Side-chain replacements in a nanobody designed against SurA

The target is the PpiC domain of the chaperone SurA from Cupriavidus metallidurans.

Target sequence: PTEFNVAQILVRVPEDASDAQKAQLKTKAEGLLKQVQGGADFAELAKANSEAPEASQGGSLGFREIGRLPAVFANAVVDLQPGAVVPEVLESANGFHVVKLVS

Starting nanobody, numbered sequentially along the chain like the target: QVQLQESGGGLVQAGGSLRLSCAASGITSDIALMAWYRQTPGKQRERIAIIFSDGDTFYVDSVKGRFTISRDDAKNTMYLQMNSLIPEDTAVYYCNLGIIDGDKFKRFWGRGTQVTVSS

The two are predicted to dock like this:
């Protein structure tokens, strides 16, 4: 298959956030990652917590070819097994991401 | 038929440098990603560097700052510049390509090249 179904939970970091605010937001994202690793339903956590537009859809970005994913996500998921969560919080200009390869 | 040929491996003293090359032939589609993996006996193959078609690169922490991946799309060739080598870098290094061929994403592997770093 040429397509990957990747889902995210975004914790936004405002552009004017202080270093302390950024650290708190990273800790929030890391807490969400720990909940998922502990068995929490990723889609429900995304609906409750994600600040990305796809939050109401459980965080799913839909099926995308590897070349159409943001490179940070593609790098994190290309060698994962379906169903796995990226084991670390990812950072982008928008903030911190908890990312899962749904399929 | 896509074929990959690694070169540039060998024996080097700790602190030294090597440059690995991976030349691809039979390419008829765009290469979406190029990557280097390495494997020591008894361990699973580890991806250490990857470069995407937009030029973005990613490295594992153990090689960041020492290794640089690059690609030359005109020649369908990628490179791994390996500096400040340490004995822990001793492994077989494999190149890997990810190619979108029609509606299929295909991964191709080289045969590997041995890198041995002596103290």
């Amino acid at each position: 298959p040429t397509e990957f179904n990747v889902a995210q939970i975004l914790v936004r970091v405002p552009e004017d956030a202080s270093d302390a605010q950024k650290a708190q937001l990273k800790t929030k994202a890391e807490g969400l990652l720990k909940q998922v690793q502990g068995g929490a339903d990723f889609a429900e956590l995304a609906k409750a917590n994600s600040e990305a537009p796809e939050a109401s859809q459980g965080g799913s970005l839909g099926f995308r070819e590897i070349g159409r994913l943001p490179a940070v996500f593609a790098n994190a998921v290309v060698d994962l097994q379906p169903g796995a969560v990226v084991p670390e919080v990812l950072e982008s200009a928008n903030g911190f991401h908890v990312v899962k390869l749904v399929s | 038929q896509v074929q990959l040929q690694e070169s540039g491996g060998g024996l080097v003293q700790a602190g030294g440098s090597l440059r690995l090359s991976c030349a691809a032939s039979g390419i008829t589609s765009d290469i979406a990603l190029m990557a280097w993996y390495r494997q020591t006996p008894g361990k699973q193959r580890e991806r250490i560097a990857i470069i995407f078609s937009d030029g973005d690169t990613f490295y594992v922490d153990s090689v960041k700052g020492r290794f640089t991946i690059s690609r030359d799309d005109a020649k369908n060739t990628m490179y791994l510049q390996m500096n400040s080598l340490i004995p822990e870098d001793t492994a077989v290094y494999y190149c890997n390509l990810g190619i979108i061929d029609g509606d299929k994403f295909k991964r191709f592997w080289g045969r590997g090249t041995q890198v041995t770093v002596s103290s």

All structures and effects on binding described here come from computation rather than measurement.

The first mutant, Lys104Asp in the nanobody's CDR3, outperforms the starting design in silico. Both side chains only graze Thr2 of the target, so the local contacts do not explain the gain. The neighboring Phe105 does acquire a nonpolar contact with target Val78, which may mean that the loop settles differently. This mutant becomes the parent sequence, the best design so far, on which the next replacement is made.

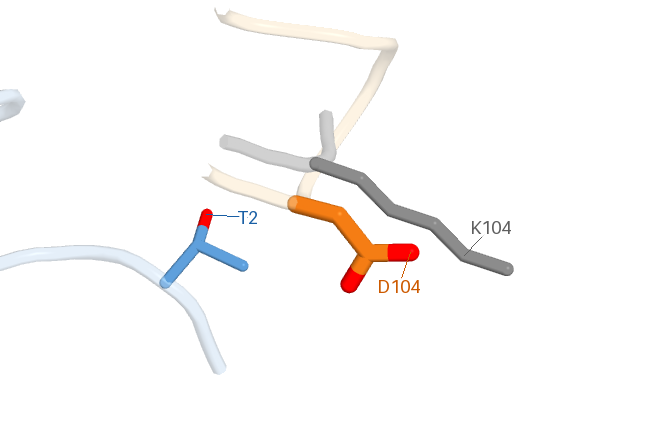
Lys104Asp beside target Thr2, with the old side chain in gray, the new one in orange and target residues in blue. These views use one predicted model apiece and draw its polar contacts as dashes; the text counts only contacts that most of the models share.

Asp104Gln, at the same position, leaves computed binding essentially unchanged. Where aspartate merely brushes target Thr2, glutamine forms a hydrogen bond to it through its own backbone. Neither this bond nor the removal of the negative charge makes an evident difference, and the parent sequence keeps Asp104.

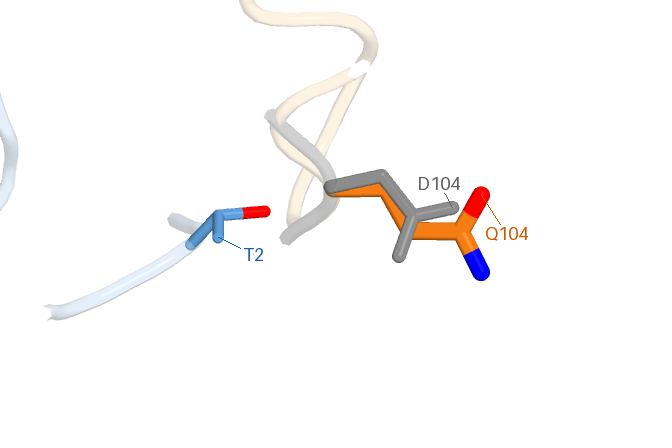
Asp104Gln with target Thr2.

One residue earlier in CDR3, Asp103Ile is predicted to be damaging. Isoleucine still hydrogen-bonds to target Thr2 through its main chain, but the backbone-to-backbone bond made by aspartate disappears, and nanobody Phe105 loses contact with target Val78. A branched, nonpolar side chain may suit this part of the loop poorly. Asp103 stays.

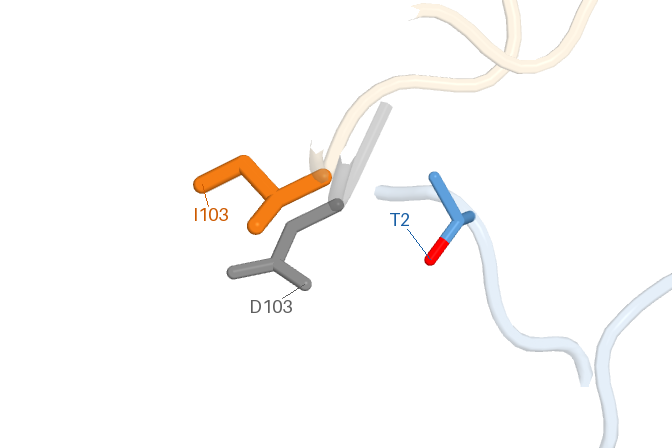
Asp103Ile with target Thr2.

With Phe58Asp in CDR2, computed binding goes down sharply. The parent's phenyl ring lies against Ala71, Val72 and Asn75 on a target helix, whereas the mutant cannot be placed on the target with confidence. Aspartate offers little nonpolar surface and is costly to strip of water, which probably makes it a poor partner for this largely hydrophobic patch. The replacement is discarded.

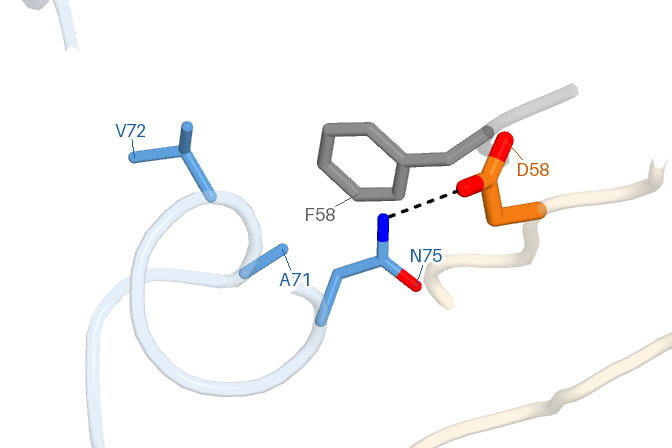
Asp58 and the phenylalanine it replaces in Phe58Asp, near target Ala71, Val72 and Asn75.

Asp54Thr, also in CDR2, brings a predicted gain. Aspartate has only a glancing contact with target Ala71, and threonine an equally faint one with target Gly67. Removing a charge from the rim of the interface could help, but contacts this light do not establish a cause. Thr54 joins Asp104 in the parent sequence.

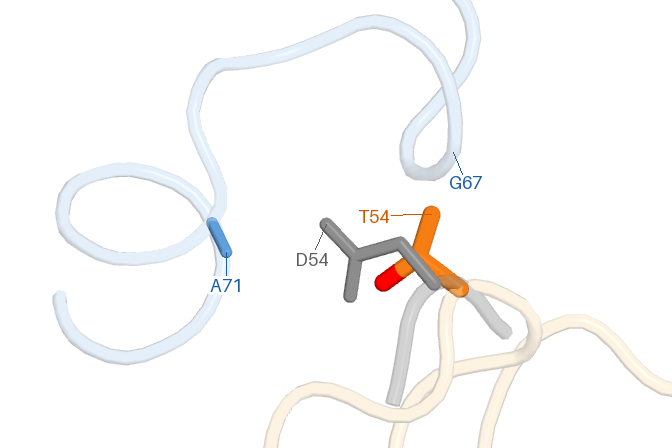
Asp54Thr with target Gly67 and Ala71.

The mutant Asp104Glu performs about as well as its parent in silico. Glutamate keeps the charge and reaches one methylene group farther, yet like aspartate it only skims Pro1 and Thr2 at the start of the target chain. The extra length finds no new partner, and the replacement is not adopted.

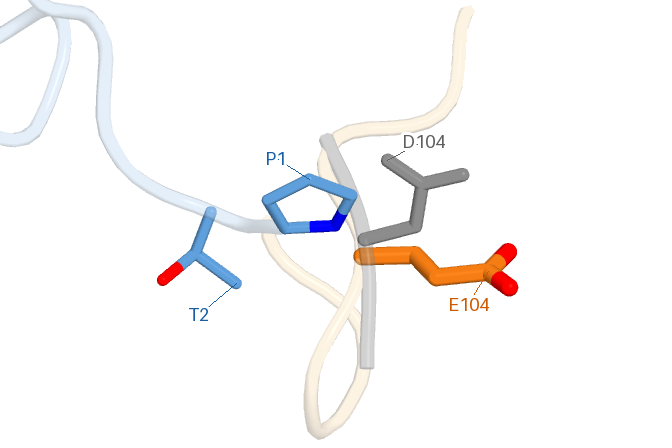
Asp104Glu with target Pro1 and Thr2.

Phe58Leu produces a large predicted loss. Leucine still rests on target Ala71, Val72 and Asn75, and the nanobody even adds contacts, from Arg47 and Ile50 to Asn75 and from Phe52 to Ala71. The pattern of contacts therefore does not account for the outcome. Taken with the aspartate mutant, it suggests that hydrophobicity alone is insufficient and that the broad, flat face of the ring matters. Phe58 is retained.

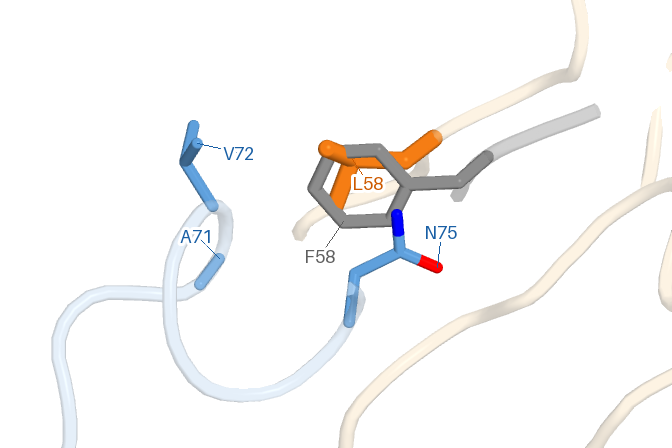
Phe58Leu with target Ala71, Val72 and Asn75.

Shortening a CDR2 side chain by one carbon, Ile50Val, is predicted to be severely damaging. Isoleucine lightly touches target Asn75 and Val78, while valine reaches only Asn75, and in CDR3 Ile100 loses its contact with target Thr2. These changes seem small for so large an effect. Isoleucine may fill space that supports the surrounding side chains, and it remains in the parent sequence.

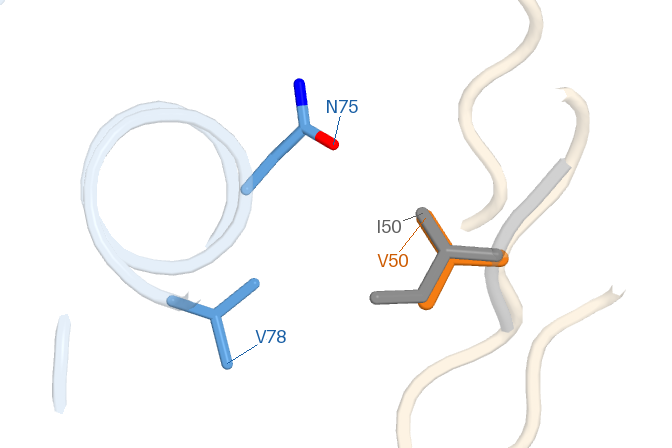
Ile50Val with target Asn75 and Val78.

Computed binding goes up with Phe52Thr in CDR2. The phenyl ring leans on target Ala74 and Asn75, whereas threonine sits against Gly67 and Ala71 and hydrogen-bonds to the Gly67 backbone. Glycine leaves its main chain accessible, which suits a short side chain bearing a hydroxyl group.

The effect extends across the interface. Nanobody Leu33 now meets target Ile66 and Val78, and Ile50 presses against Asn75, although framework Tyr37 gives up its hydrogen bond to target Asp79. Removing the bulky ring plausibly lets the two surfaces fit more closely. Thr52 is carried forward together with Thr54 and Asp104.

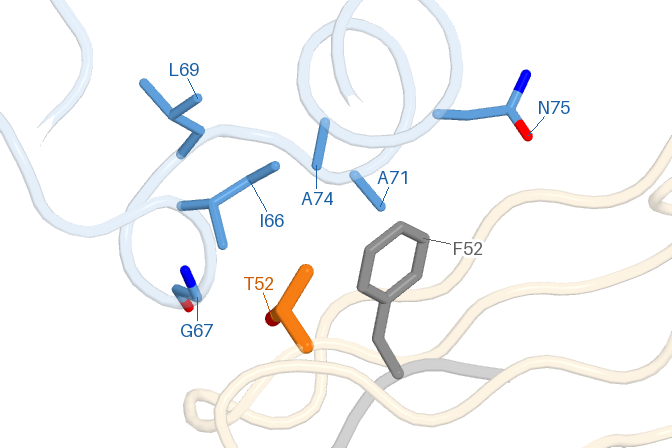
Phe52Thr with target Ile66, Gly67, Leu69, Ala71, Ala74 and Asn75.

Back in CDR3, Asp103Trp underperforms in silico. In the current parent, Asp103 makes only marginal contact with target Pro1 and Thr2, and the much larger tryptophan does no more. The contacts give no clear reason for the loss, though tryptophan, like isoleucine before it, may leave nonpolar surface exposed to water. It is not kept.

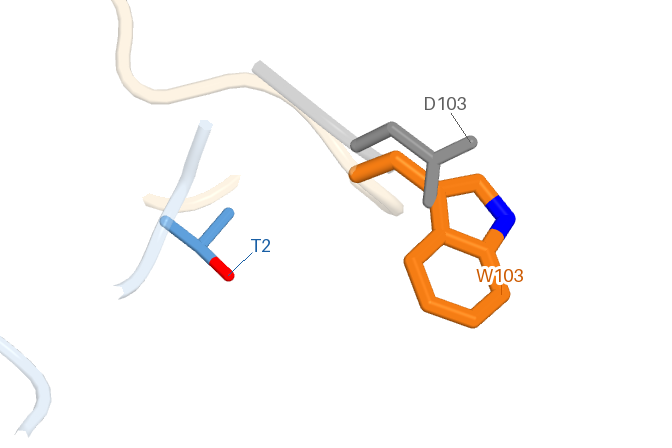
Asp103Trp with target Thr2.

The charge reversal Asp103Arg is predicted to be tolerated, with no real gain or loss. Arginine brushes target Thr2 and no longer reaches Pro1. Since either charge serves while both hydrophobic replacements fare worse, the position appears to favor a water-soluble side chain without needing a specific partner. The parent sequence is unchanged.

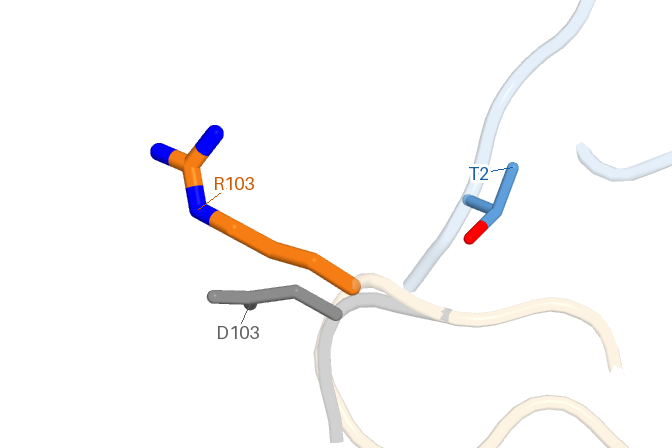
Asp103Arg with target Thr2.

Asp104Lys, which restores the starting residue, has no appreciable effect on computed binding. Both side chains again lie just within reach of target Thr2. The advantage of aspartate in the first mutant thus does not reappear in a parent carrying Thr52 and Thr54, and it should not be read as a requirement for negative charge. Asp104 stays in place.

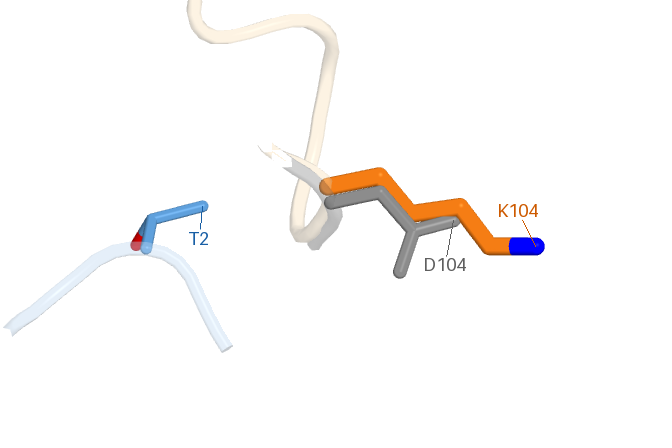
Asp104Lys with target Thr2.

For Asp56Asn in CDR2, the result is a predicted loss. Aspartate lies against target Ala71 and hydrogen-bonds to its backbone. Asparagine keeps both interactions and adds contact with Pro70, so no missing contact explains the decline. Ala71 stands at the start of a helix, where free backbone NH groups commonly favor a negative charge, and a neutral amide may be the weaker partner there. Asp56 is kept.

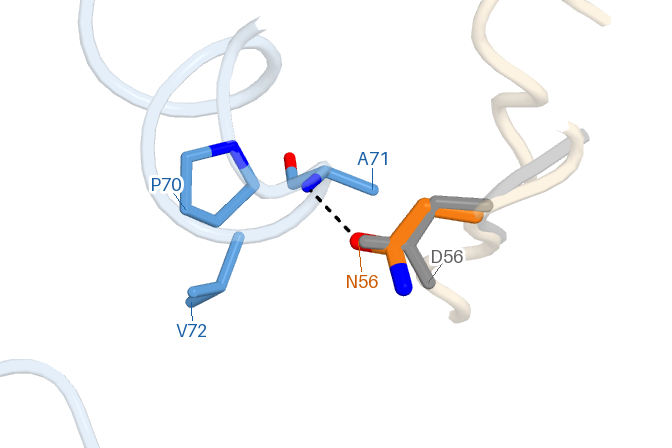
Asp56Asn with target Pro70, Ala71 and Val72.

In CDR1, the mutant Leu33Phe underperforms its parent in silico. Phenylalanine contacts target Ile66 and Val78 just as leucine does, but nanobody Phe105 no longer reaches Val78. Positions 33 and 105 share this hydrophobic patch, so a larger ring at one may crowd the other. The parent sequence retains leucine.

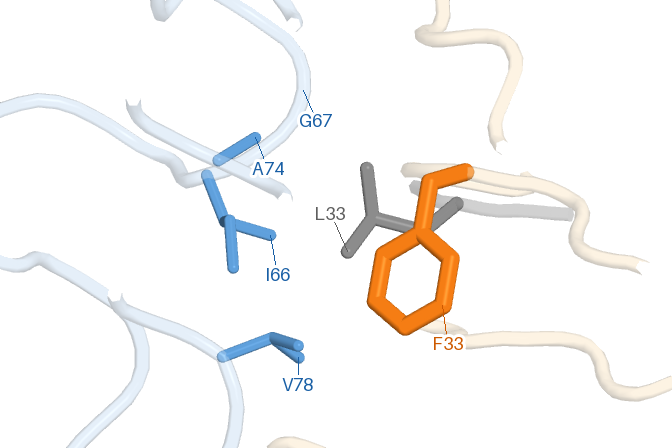
Leu33Phe with target Ile66, Gly67, Ala74 and Val78.

Computed binding also goes down with Leu33Thr. Threonine holds on to target Ile66 but loses Val78. Elsewhere, nanobody Tyr37 regains its hydrogen bond to Asp79, Arg47 meets Val78 and Ile50 meets Ala74, yet these additions do not compensate. A shorter, more polar residue probably covers the patch incompletely, and the mutant is set aside.

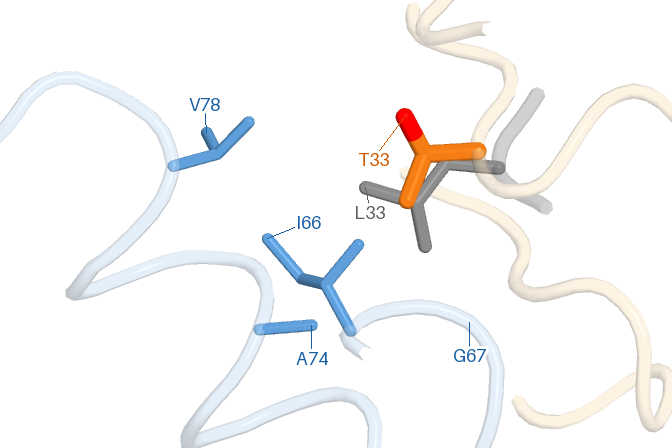
Leu33Thr with target Ile66, Gly67, Ala74 and Val78.

Asp56Leu is predicted to be strongly damaging. Leucine resembles aspartate in shape, but its side chain cannot hydrogen-bond. The bond to the target's Ala71 backbone is lost, leaving only faint contacts with Leu69, Pro70 and Ala71. The order of aspartate, then asparagine, then leucine is consistent with a site that needs a hydrogen-bond acceptor and prefers a charged one. Asp56 again remains.

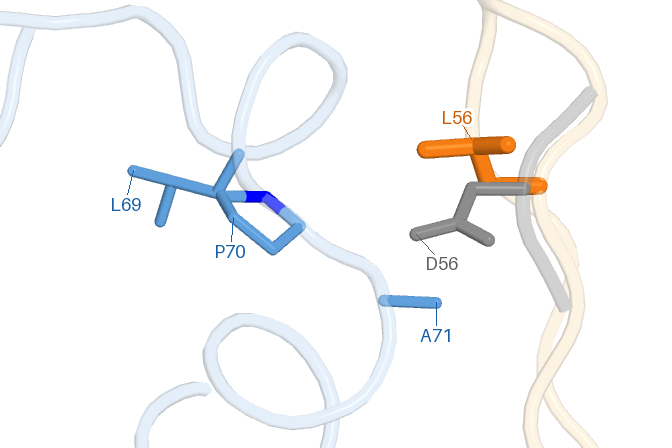
Asp56Leu with target Leu69, Pro70 and Ala71.

Truncating a CDR3 side chain with Arg107Ala leads to a predicted loss. Arginine forms a salt bridge with target Asp79, whereas alanine has no lasting contact with the target, and nanobody Leu33 also separates from Val78. The ion pair may both contribute directly and steady the adjacent hydrophobic contacts. Arg107 is retained.

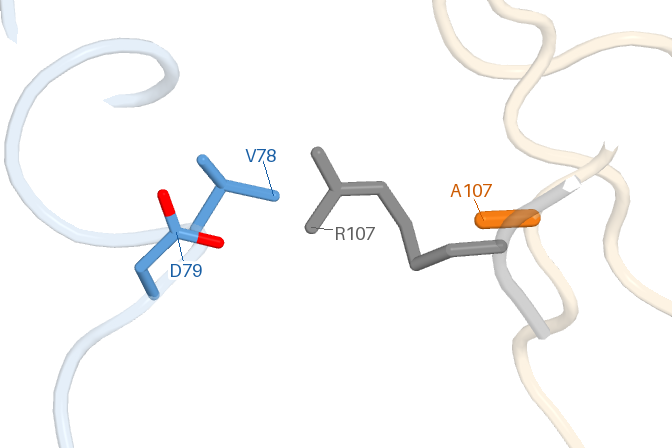
Arg107Ala with target Val78 and Asp79.

With Leu33Arg, computed binding falls steeply. Leucine bridges target Ile66 and Val78, but the arginine mutant yields no reliable model of the complex. A long, charged side chain would probably be hard to bury against these aliphatic residues. Leucine, which surpasses a larger, a smaller and a charged alternative, stays in the parent sequence.

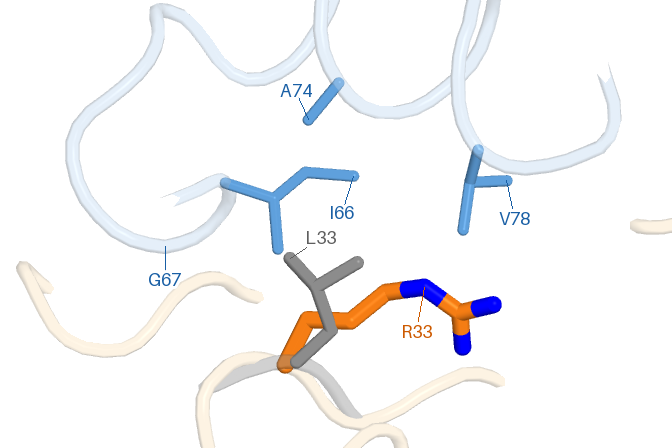
Leu33Arg laid onto the parent's pose, with target Ile66, Gly67, Ala74 and Val78.

The best design overall combines Phe52Thr, Asp54Thr and Lys104Asp. It far outperforms the starting nanobody in silico, and its interface is modelled with confidence.

Final nanobody sequence: QVQLQESGGGLVQAGGSLRLSCAASGITSDIALMAWYRQTPGKQRERIAIITSTGDTFYVDSVKGRFTISRDDAKNTMYLQMNSLIPEDTAVYYCNLGIIDGDDFKRFWGRGTQVTVSS

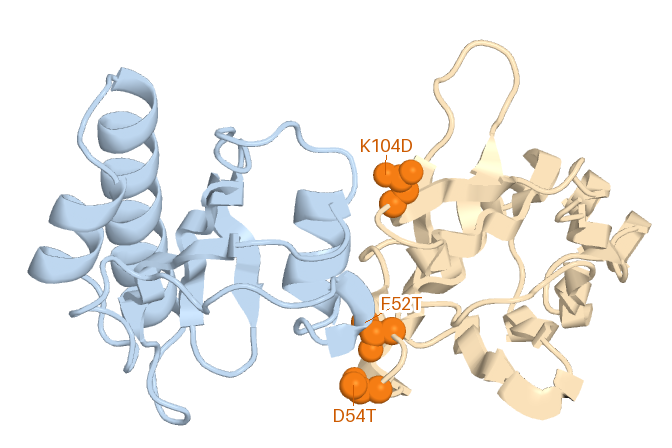
The whole final complex, with the target in pale blue, the nanobody in pale orange and the side chains that differ from the start as orange spheres.

The predictions favor a binder that covers the target's helical surface from Ile66 to Asp79 with nonpolar side chains of closely matched size. On the nanobody, this means an aromatic ring at position 58 against target Ala71, Val72 and Asn75, isoleucine at 50 beside Asn75, and leucine at 33 across Ile66 and Val78. Phe105 shares that last patch, and Ile100 rests on target Thr2 and Glu65, although neither nanobody residue has been varied.

Polar groups are favored where the target offers backbone or charge. A small hydroxyl-bearing residue at nanobody position 52 suits the backbone of target Gly67, which the neighboring Ser53 also hydrogen-bonds. Aspartate at 56 suits the backbone of Ala71, and arginine at 107 pairs with Asp79. Framework Arg47, likewise unvaried, joins in that salt bridging and hydrogen-bonds to Asn75. At the periphery, threonine is preferred to aspartate at 54, position 103 accepts either charge, and 104 tolerates all the polar residues tried.

The predictions argue against charge at nanobody positions 33 and 58, smaller side chains at 33, 50, 58 and 107, phenylalanine at 33 or 52, loss of the carboxylate at 56, and hydrophobic residues at 103. Added contacts alone are a poor guide, since several mutants that gain them are still predicted to bind less well.